Q: We begin with a nanobody and its target, a bacterial DUF4326 domain-containing protein.

Target: MPEVFNLYHGDYPEAAVYIGRGSKYGNPFKVGVDGTRTQVIKLFCDQVLPKLDLRPLIGCDLLCFCHPKPCHGDPILKEVKRRHG

Starting nanobody: QVQLVESGGGLVQPGGRLRLSCAASGFTDLPEWMQWYRQSPGTERELVAAISKSGDETDYGDSVKGRFTISRDNAKTTVYLEMNSLKPEDTATYYCSAIYDTRVYWGRGTQVTVSS

Structure prediction before any mutation:
């Protein structure tokens, strides 16, 4: 089952895909600038996620610097399963 | 073909300083992130420092905050780690890493040994 892995530790699966800031899967909304953590995740889910092609992520573990804090990686995994799963 | 080549490692006494460099080649555009990891025998690899493409976002491992500084030179596609006030517990293999087009790339590592 795909998971979101934390880049602060180097023991993640080799084939995992980076989804953080700077990538095409990154959340462009910043905590403290565009809202709270919950609000920026909602903005991502409402305005960015629907437009993303998630086919490259089917069956992939994900990487970012935000986990274990709530982040957009969990909604991405949920949407991959919903569309393709 | 992507290459990350670390240099600047060596043997240094406690309280000393070193500057590591990592030259990146084979990328068509600048990596979104460049970072340093380290690993001692019997431990997992841990993040030391990371820097974004623009240089305006940085992060540091708790044990190195205030002692190490990451920087990058985008004209040379090179990342640096300035290491000050070195301690024996900083002894490790230091790996350069880059995040580009959603993938993580690794260098071969350079040894830093802090010993009397």
């Amino acid at each position: 089952m795909p998971e979101v892995f934390n880049l602060y530790h180097g023991d993640y699966p080799e084939a995992a895909v980076y989804i953080g800031r700077g990538s095409k899967y990154g959340n462009p909304f910043k905590v403290g600038v565009d809202g709270t953590r919950t609000q920026v995740i909602k903005l991502f889910c409402d305005q960015v996620l629907p437009k993303l092609d998630l086919r490259p992520l089917i069956g992939c573990d994900l990487l970012c610097f935000c986990h274990p804090k709530p982040c957009h990686g969990d909604p991405i995994l949920k949407e991959v399963k919903r569309r393709h799963g | 073909q992507v290459q990350l080549v670390e240099s600047g490692g060596g043997l240094v006494q406690p309280g000393g300083r070193l500057r590591l460099s990592c030259a990146a080649s084979g990328f068509t555009d600048l990596p979104e992130w460049m970072q340093w990891y380290r690993q001692s025998p019997g431990t997992e690899r841990e993040l030391v420092a990371a820097i974004s493409k623009s240089g305006d976002e940085t992060d540091y491992g708790d044990s190195v905050k205030g002692r190490f500084t990451i920087s990058r030179d985008n004209a040379k596609t090179t990342v640096y780690l300035e290491m000050n006030s070195l301690k024996p517990e900083d002894t490790a293999t230091y790996y350069c890493s880059a995040i580009y087009d959603t993938r993580v790339y690794w260098g071969r590592g350079t040894q830093v040994t802090v010993s009397s």

How does the nanobody sit?

A: Every structure and binding outcome here is computed, not measured. Numbering runs sequentially along each chain, without an antibody scheme. The nanobody meets mostly target loops. Its framework residues Y37, R45 and L47 hydrogen-bond to the target's backbone at L7, G10 and Y8. W33 in CDR1 and I99 in CDR3 lie against the target's Y18 and F65, while E57 in CDR2 forms a salt bridge with the target's R21.

Q: The first round mutates T to I at position 58 in CDR2 and Y to F at position 100 in CDR3. Neither original residue keeps in contact with the target. What happens?

A: The pair is expected to reduce affinity, so the starting design remains the baseline. The mutant cannot be placed reliably on the target, which leaves no contacts to explain the result.

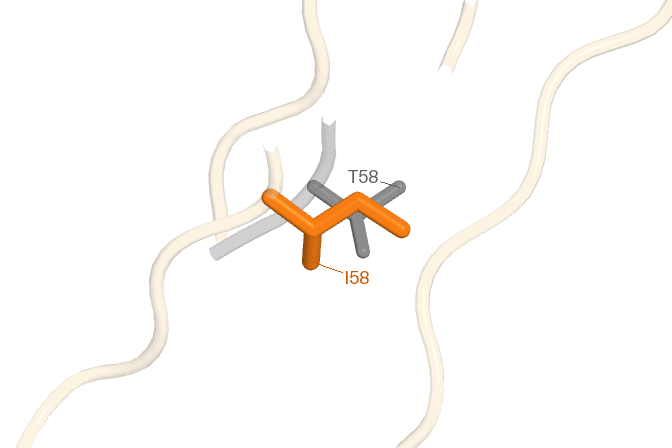
T to I at position 58, with no target residue near enough to draw; close-ups show old side chains in gray, new ones in orange and target residues in blue. Each close-up shows one of several predicted models, with close polar atoms joined by dashes; the text follows the consensus of the predictions, so the two can differ.

Q: Next is D to I at position 59 in CDR2. The aspartate rests against the target's Y8 and hydrogen-bonds to it.

A: This is expected to enhance affinity greatly, and I59 enters the baseline. The hydrogen bond goes, but isoleucine touches both Y8 and F65 on the target. A nonpolar side chain probably suits these rings better than a carboxylate, which is costly to pull out of water.

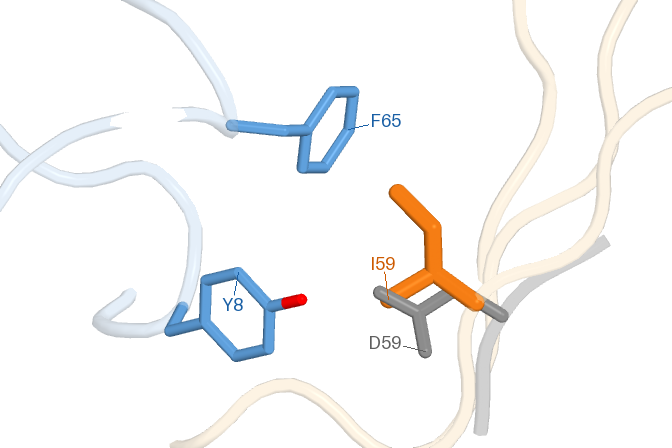
D to I at position 59, with the target's Y8 and F65.

Q: What about S to D at position 54, a CDR2 residue with no lasting target contact?

A: Predicted affinity is essentially unchanged, and S54 stays. Aspartate finds no partner either, so its charge seems to have little to act on.

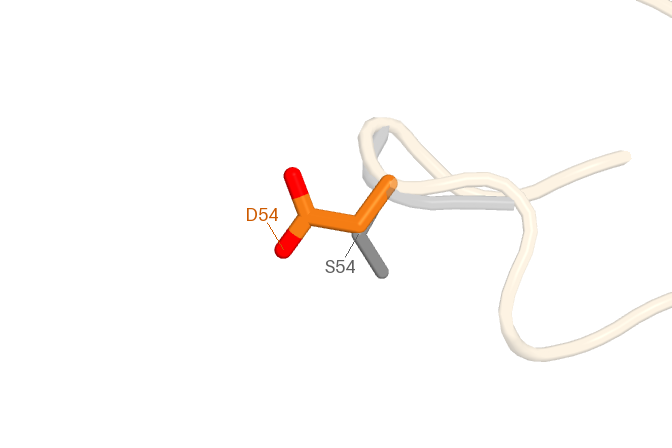
S to D at position 54, with no target residue in drawing range.

Q: Suppose that serine changes instead, S to G at position 54, along with I to D at position 59. I59 touches the target's Y8 and F65.

A: A large reduction in affinity is expected, and the baseline stands. G54 makes no contact. D59 recovers its hydrogen bond to Y8 but misses F65, and the nanobody's W106 leaves the target's Y12. Undoing the earlier gain at 59 is the likeliest cause.

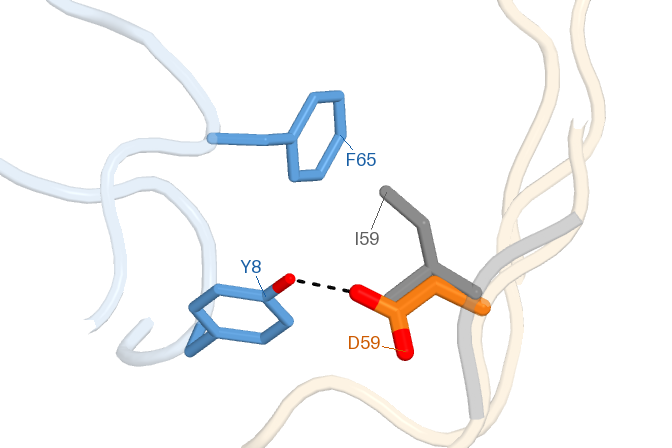
I to D at position 59, beside the target's Y8 and F65.

Q: Now take E to V at position 32 in CDR1, with I to P at position 99 and T to V at position 102 in CDR3. E32 touches the target's G22, and I99 its Y18 and F65. T102 lies against its V17 and Y25 and shares a backbone hydrogen bond with Y18.

A: Affinity is expected to stay about level, so none is kept. V32 meets the target's R21, P99 touches L7 and Y18, and V102 preserves threonine's contacts. The nanobody's Q35 picks up F65, while its W33 loses Y18 and R21. Gains and losses may cancel.

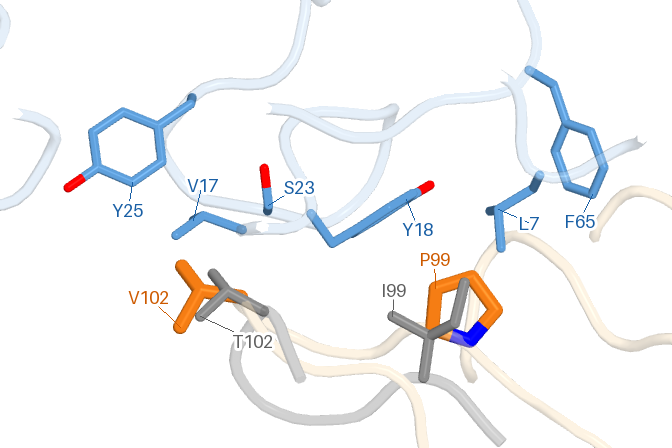
T to V at position 102 and I to P at position 99, with the target's L7, V17, Y18, Y25 and F65.

Q: Then come W to Y at position 33, S to D at position 54 and T to G at position 102. W33 touches the target's Y18 and F65 and hydrogen-bonds to Y18 and the R21 backbone. S54 is free, and T102 sits against the target's V17 and Y25.

A: Together they are expected to reduce affinity, and they are dropped. Y33 keeps only F65, D54 has no partner, and G102 retains just its backbone bond to Y18. The lost packing may outweigh new contacts elsewhere, including a salt bridge from the nanobody's D56 to the target's K30.

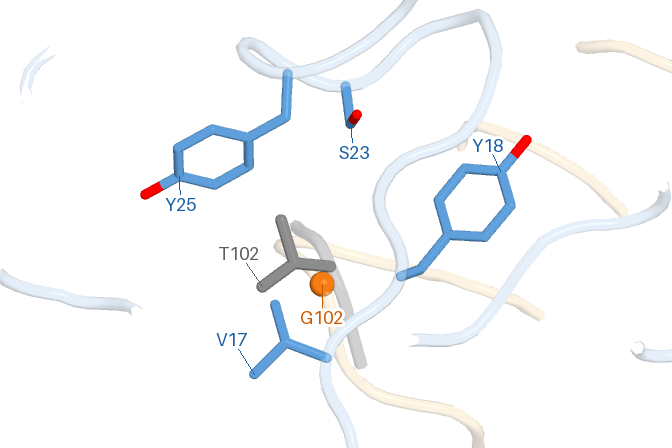
T to G at position 102, near the target's V17, Y18 and Y25.

Q: How about W to K at position 33 with I to V at position 59? W33 engages the target's Y18, R21 and F65, and I59 its Y8 and F65.

A: The prediction is sharply reduced affinity, so the baseline holds. K33 touches only F65, and V59 only Y8. The nanobody shifts, breaking the backbone bonds made by its R45 and L47. Lysine's charge may be unwelcome near the target's R21, and valine may be too short, but their effects cannot be separated.

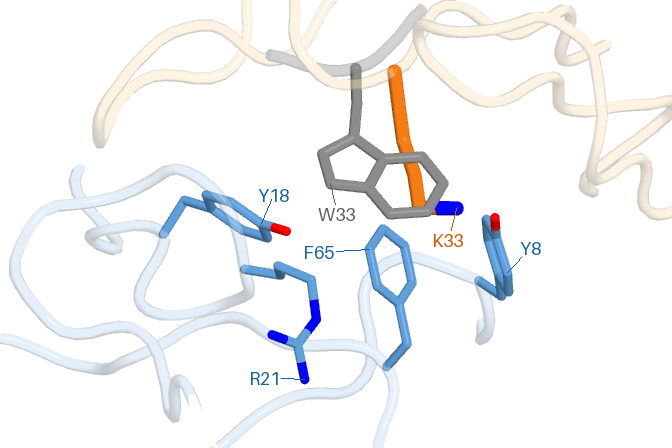
W to K at position 33, among the target's Y8, Y18, R21 and F65.

Q: Consider E to Q at position 57, I to M at position 59 and T to F at position 102. E57 pairs with the target's R21, I59 touches its Y8 and F65, and T102 its V17 and Y25.

A: This set is expected to reduce affinity greatly and is not adopted. Neutral Q57 only grazes R21, and M59 holds F65 without Y8. F102 adds the target's S23 and K24, but that wider reach apparently cannot offset the losses, and its bulk may itself be a cost.

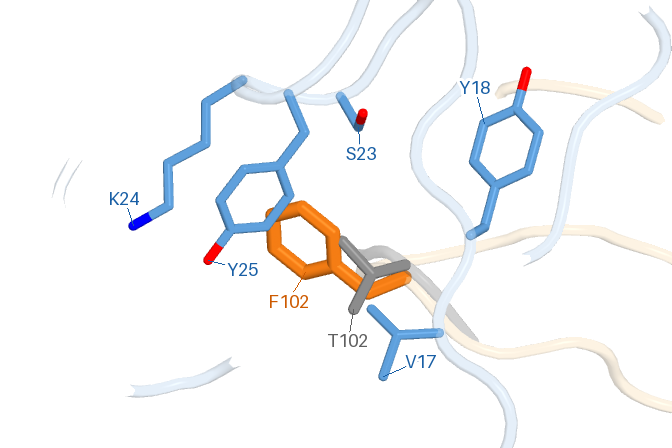
T to F at position 102, with the target's V17, Y18, S23, K24 and Y25.

Q: What of L to P at position 30 in CDR1, I to D at position 59 and Y to A at position 100? Only I59 steadily touches the target, at Y8 and F65.

A: Affinity is expected to fall steeply, and the baseline is retained. No dependable binding arrangement emerges, so any explanation is tentative. Losing I59 is a suspect, though proline and alanine could also disturb their loops.

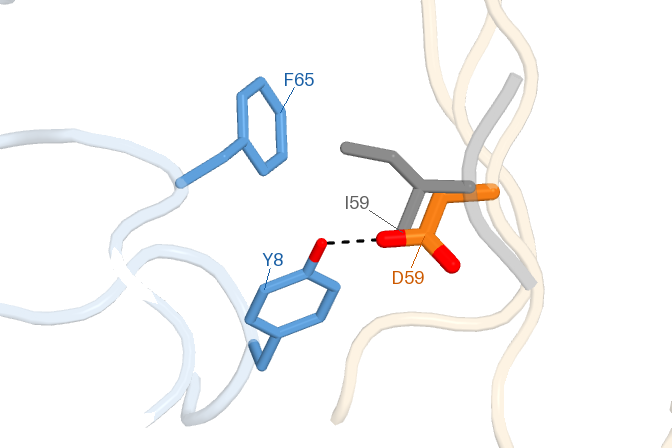
I to D at position 59, shown with the target's Y8 and F65.

Q: This round combines W to Y at position 33 with T to V at position 102. W33 contacts the target's Y18, R21 and F65, and T102 its V17, Y18 and Y25.

A: The combination is expected to enhance affinity, and both mutations join the baseline. Y33 gives up tryptophan's hydrogen bonds and lies against R21 and F65. V102, shaped much like threonine, keeps the same contacts. The nanobody's E32 gains a salt bridge to R21, and its R45 backbone bonds to the target's D11. The smaller ring may let R21 settle beside E32, though neither mutation is tested alone.

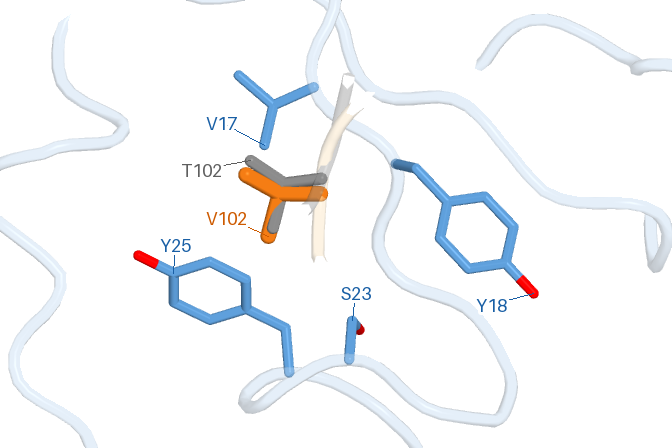
T to V at position 102, alongside the target's V17, Y18 and Y25.

Q: On this baseline S54 brushes the target's R21. What does S to D at position 54 do here?

A: No appreciable change in affinity is expected, and serine stays. D54 does form a salt bridge with R21, but that arginine already has acidic partners on the nanobody, so another may add little.

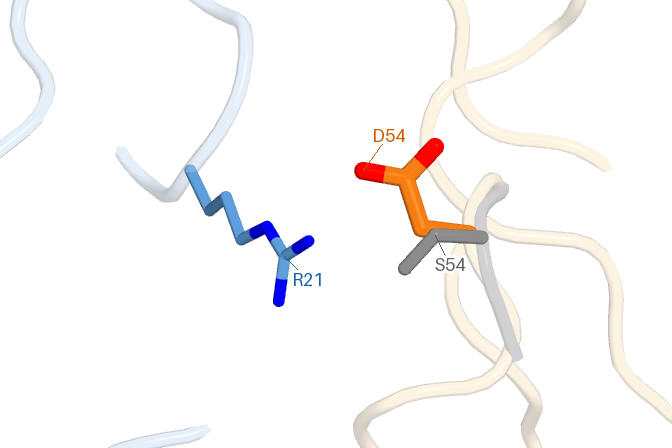
S to D at position 54, with the target's R21.

Q: S52 in CDR2 also just grazes the target's R21. What follows from S to L at position 52?

A: It is expected to reduce affinity and is set aside. Leucine presses against R21, while the nanobody's E32 and D56 lose their salt bridges to it and Y33 loses contact with it. The larger side chain probably displaces the arginine from better partners.

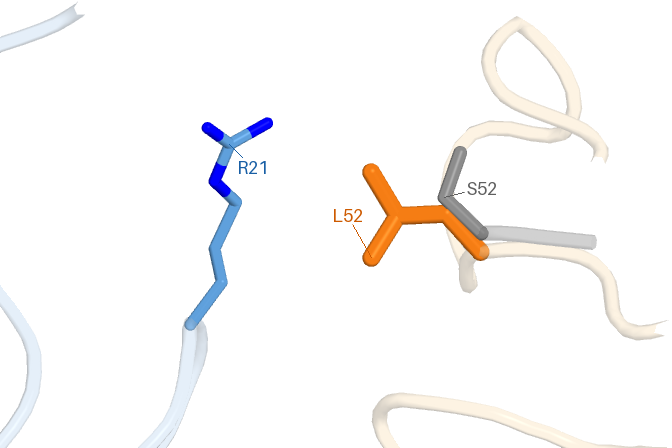
S to L at position 52, next to the target's R21.

Q: And V to Y at position 102, where valine touches the target's V17 and Y25 and bonds to Y18 through the backbone?

A: Expect a large reduction in affinity, so V102 remains. Tyrosine keeps those contacts and adds the target's S23, but the nanobody's E32 and Y33 both lose R21. A bulky ring here may unsettle the target loop carrying that arginine.

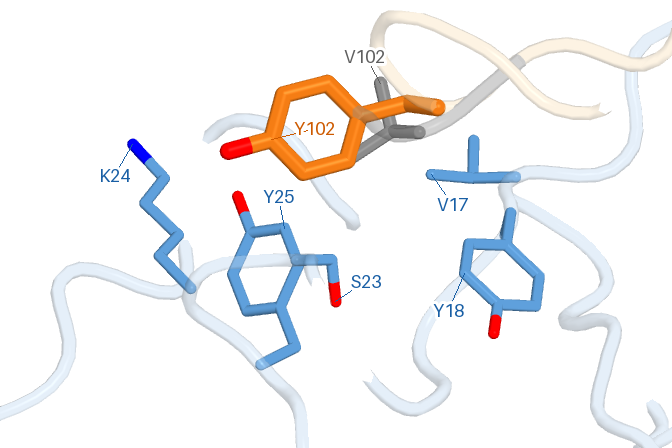
V to Y at position 102, with the target's V17, Y18, S23 and Y25.

Q: Next are T to I at position 58, V to T at position 102 and R to I at position 103 in CDR3. T58 makes no steady contact, V102 meets the target's V17, Y18 and Y25, and R103 skims Y18.

A: These are expected to enhance affinity, and all three pass into the baseline. I58 remains unengaged, T102 matches valine's contacts, and I103 still only skims Y18. The contacts do not explain the gain, and no single mutation can take the credit.

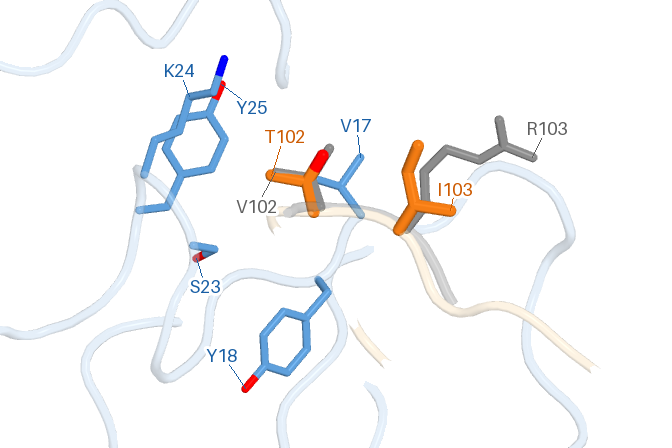
V to T at position 102 and R to I at position 103, near the target's V17, Y18 and Y25.

Q: What about Y to L at position 33, S to D at position 52 and T to G at position 102? Y33 now touches the target's Y18, R21 and F65, S52 brushes its R21, and T102 rests against its V17 and Y25.

A: Greatly reduced affinity is expected, leaving the baseline as it is. L33 keeps Y18 and F65 but not R21, D52 finds no partner, and G102 has only its backbone bond. The nanobody's E32 also loses R21. Weaker holds on the arginine and on V17 and Y25 probably both contribute.

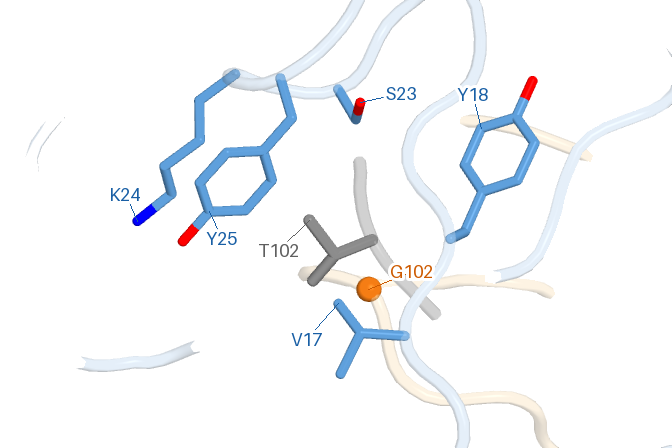
T to G at position 102, with the target's V17, Y18 and Y25.

Q: Take D to H at position 56 in CDR2 with I to S at position 59. D56 forms a salt bridge with the target's R21, and I59 lies against its Y8 and F65.

A: The pair is expected to reduce affinity substantially and is discarded. Neither new residue holds on to the target. The nanobody also loses the E32 salt bridge, Y33's contact with R21 and A50's contact with F65. Removing a charge and a nonpolar side chain plausibly loosens both patches.

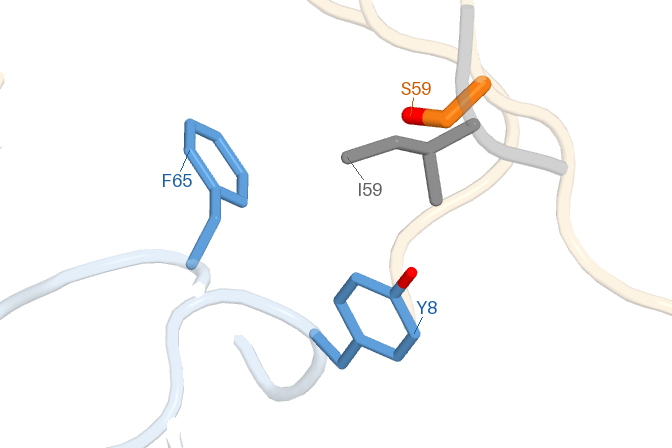
I to S at position 59, with the target's Y8 and F65.

Q: What does T to G at position 102 do alone? Threonine contacts the target's V17, Y18 and Y25.

A: By itself it is expected to reduce affinity sharply, so T102 is kept. The backbone bond to Y18 survives, but the contacts with V17 and Y25 vanish. The nanobody's E32 and Y33 lose R21, although its D56 gains the target's K30. A compact side chain here seems to support the neighbouring interface too.

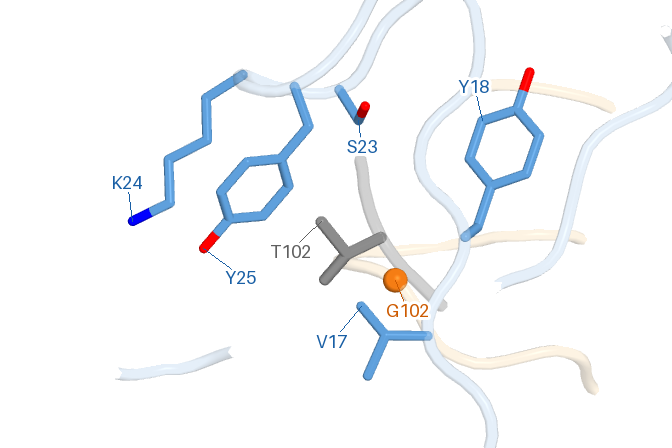
T to G at position 102, facing the target's V17, Y18 and Y25.

Q: Now try L to A at position 30, Y to W at position 33 and S to N at position 52. L30 has no steady contact, Y33 touches the target's Y18, R21 and F65, and S52 grazes its R21.

A: These are expected to reduce affinity, and none is retained. A30 and N52 make no lasting contact. W33 hydrogen-bonds to Y18 and touches F65, but the nanobody's E32 and D56 lose their salt bridges to R21. Either W33 or N52 could be disturbing the arginine.

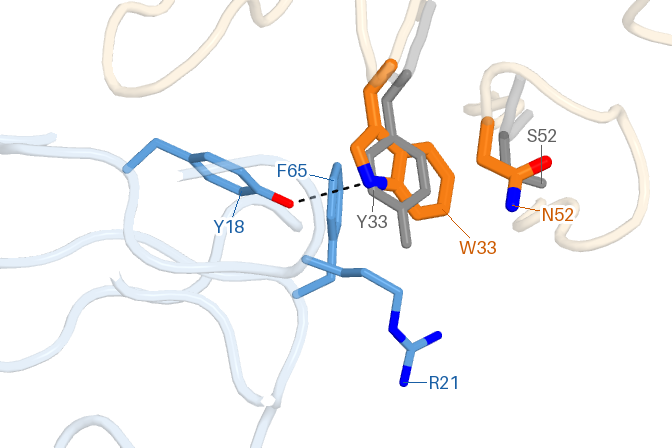
Y to W at position 33 and S to N at position 52, with the target's Y18, R21 and F65.

Q: Which design comes out best overall?

A: The baseline carrying Y33, I58, I59 and I103, with position 102 back at threonine. Its interface is confidently predicted, and its expected affinity is far above the start's.

Final nanobody: QVQLVESGGGLVQPGGRLRLSCAASGFTDLPEYMQWYRQSPGTERELVAAISKSGDEIIYGDSVKGRFTISRDNAKTTVYLEMNSLKPEDTATYYCSAIYDTIVYWGRGTQVTVSS

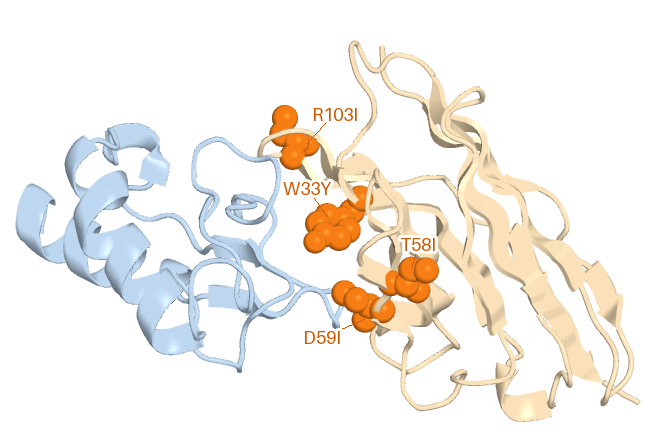
The final complex, with the target pale blue, the nanobody pale orange and side chains that differ from the start as orange spheres.

Q: What does this target want from a binder?

A: The predictions favor a nonpolar side chain at nanobody position 59 that reaches both Y8 and F65 on the target, as isoleucine does. At 102 they favor compact, branched threonine or valine against the target's V17 and Y25. Around the target's R21, they favor tyrosine at 33 with acidic residues at 32, 56 and 57, and a small serine at 52. The nanobody's Y37, R45, L47, I99 and W106 support the interface, though apart from I99 they are never mutated.

The predictions disfavor aspartate at 59, glycine or a large ring at 102, and bulk at 52. Designs with lysine or leucine at 33 also fare poorly, though always alongside other mutations. An added contact is of little predicted use if it pulls the target's R21 away from the partners it already has.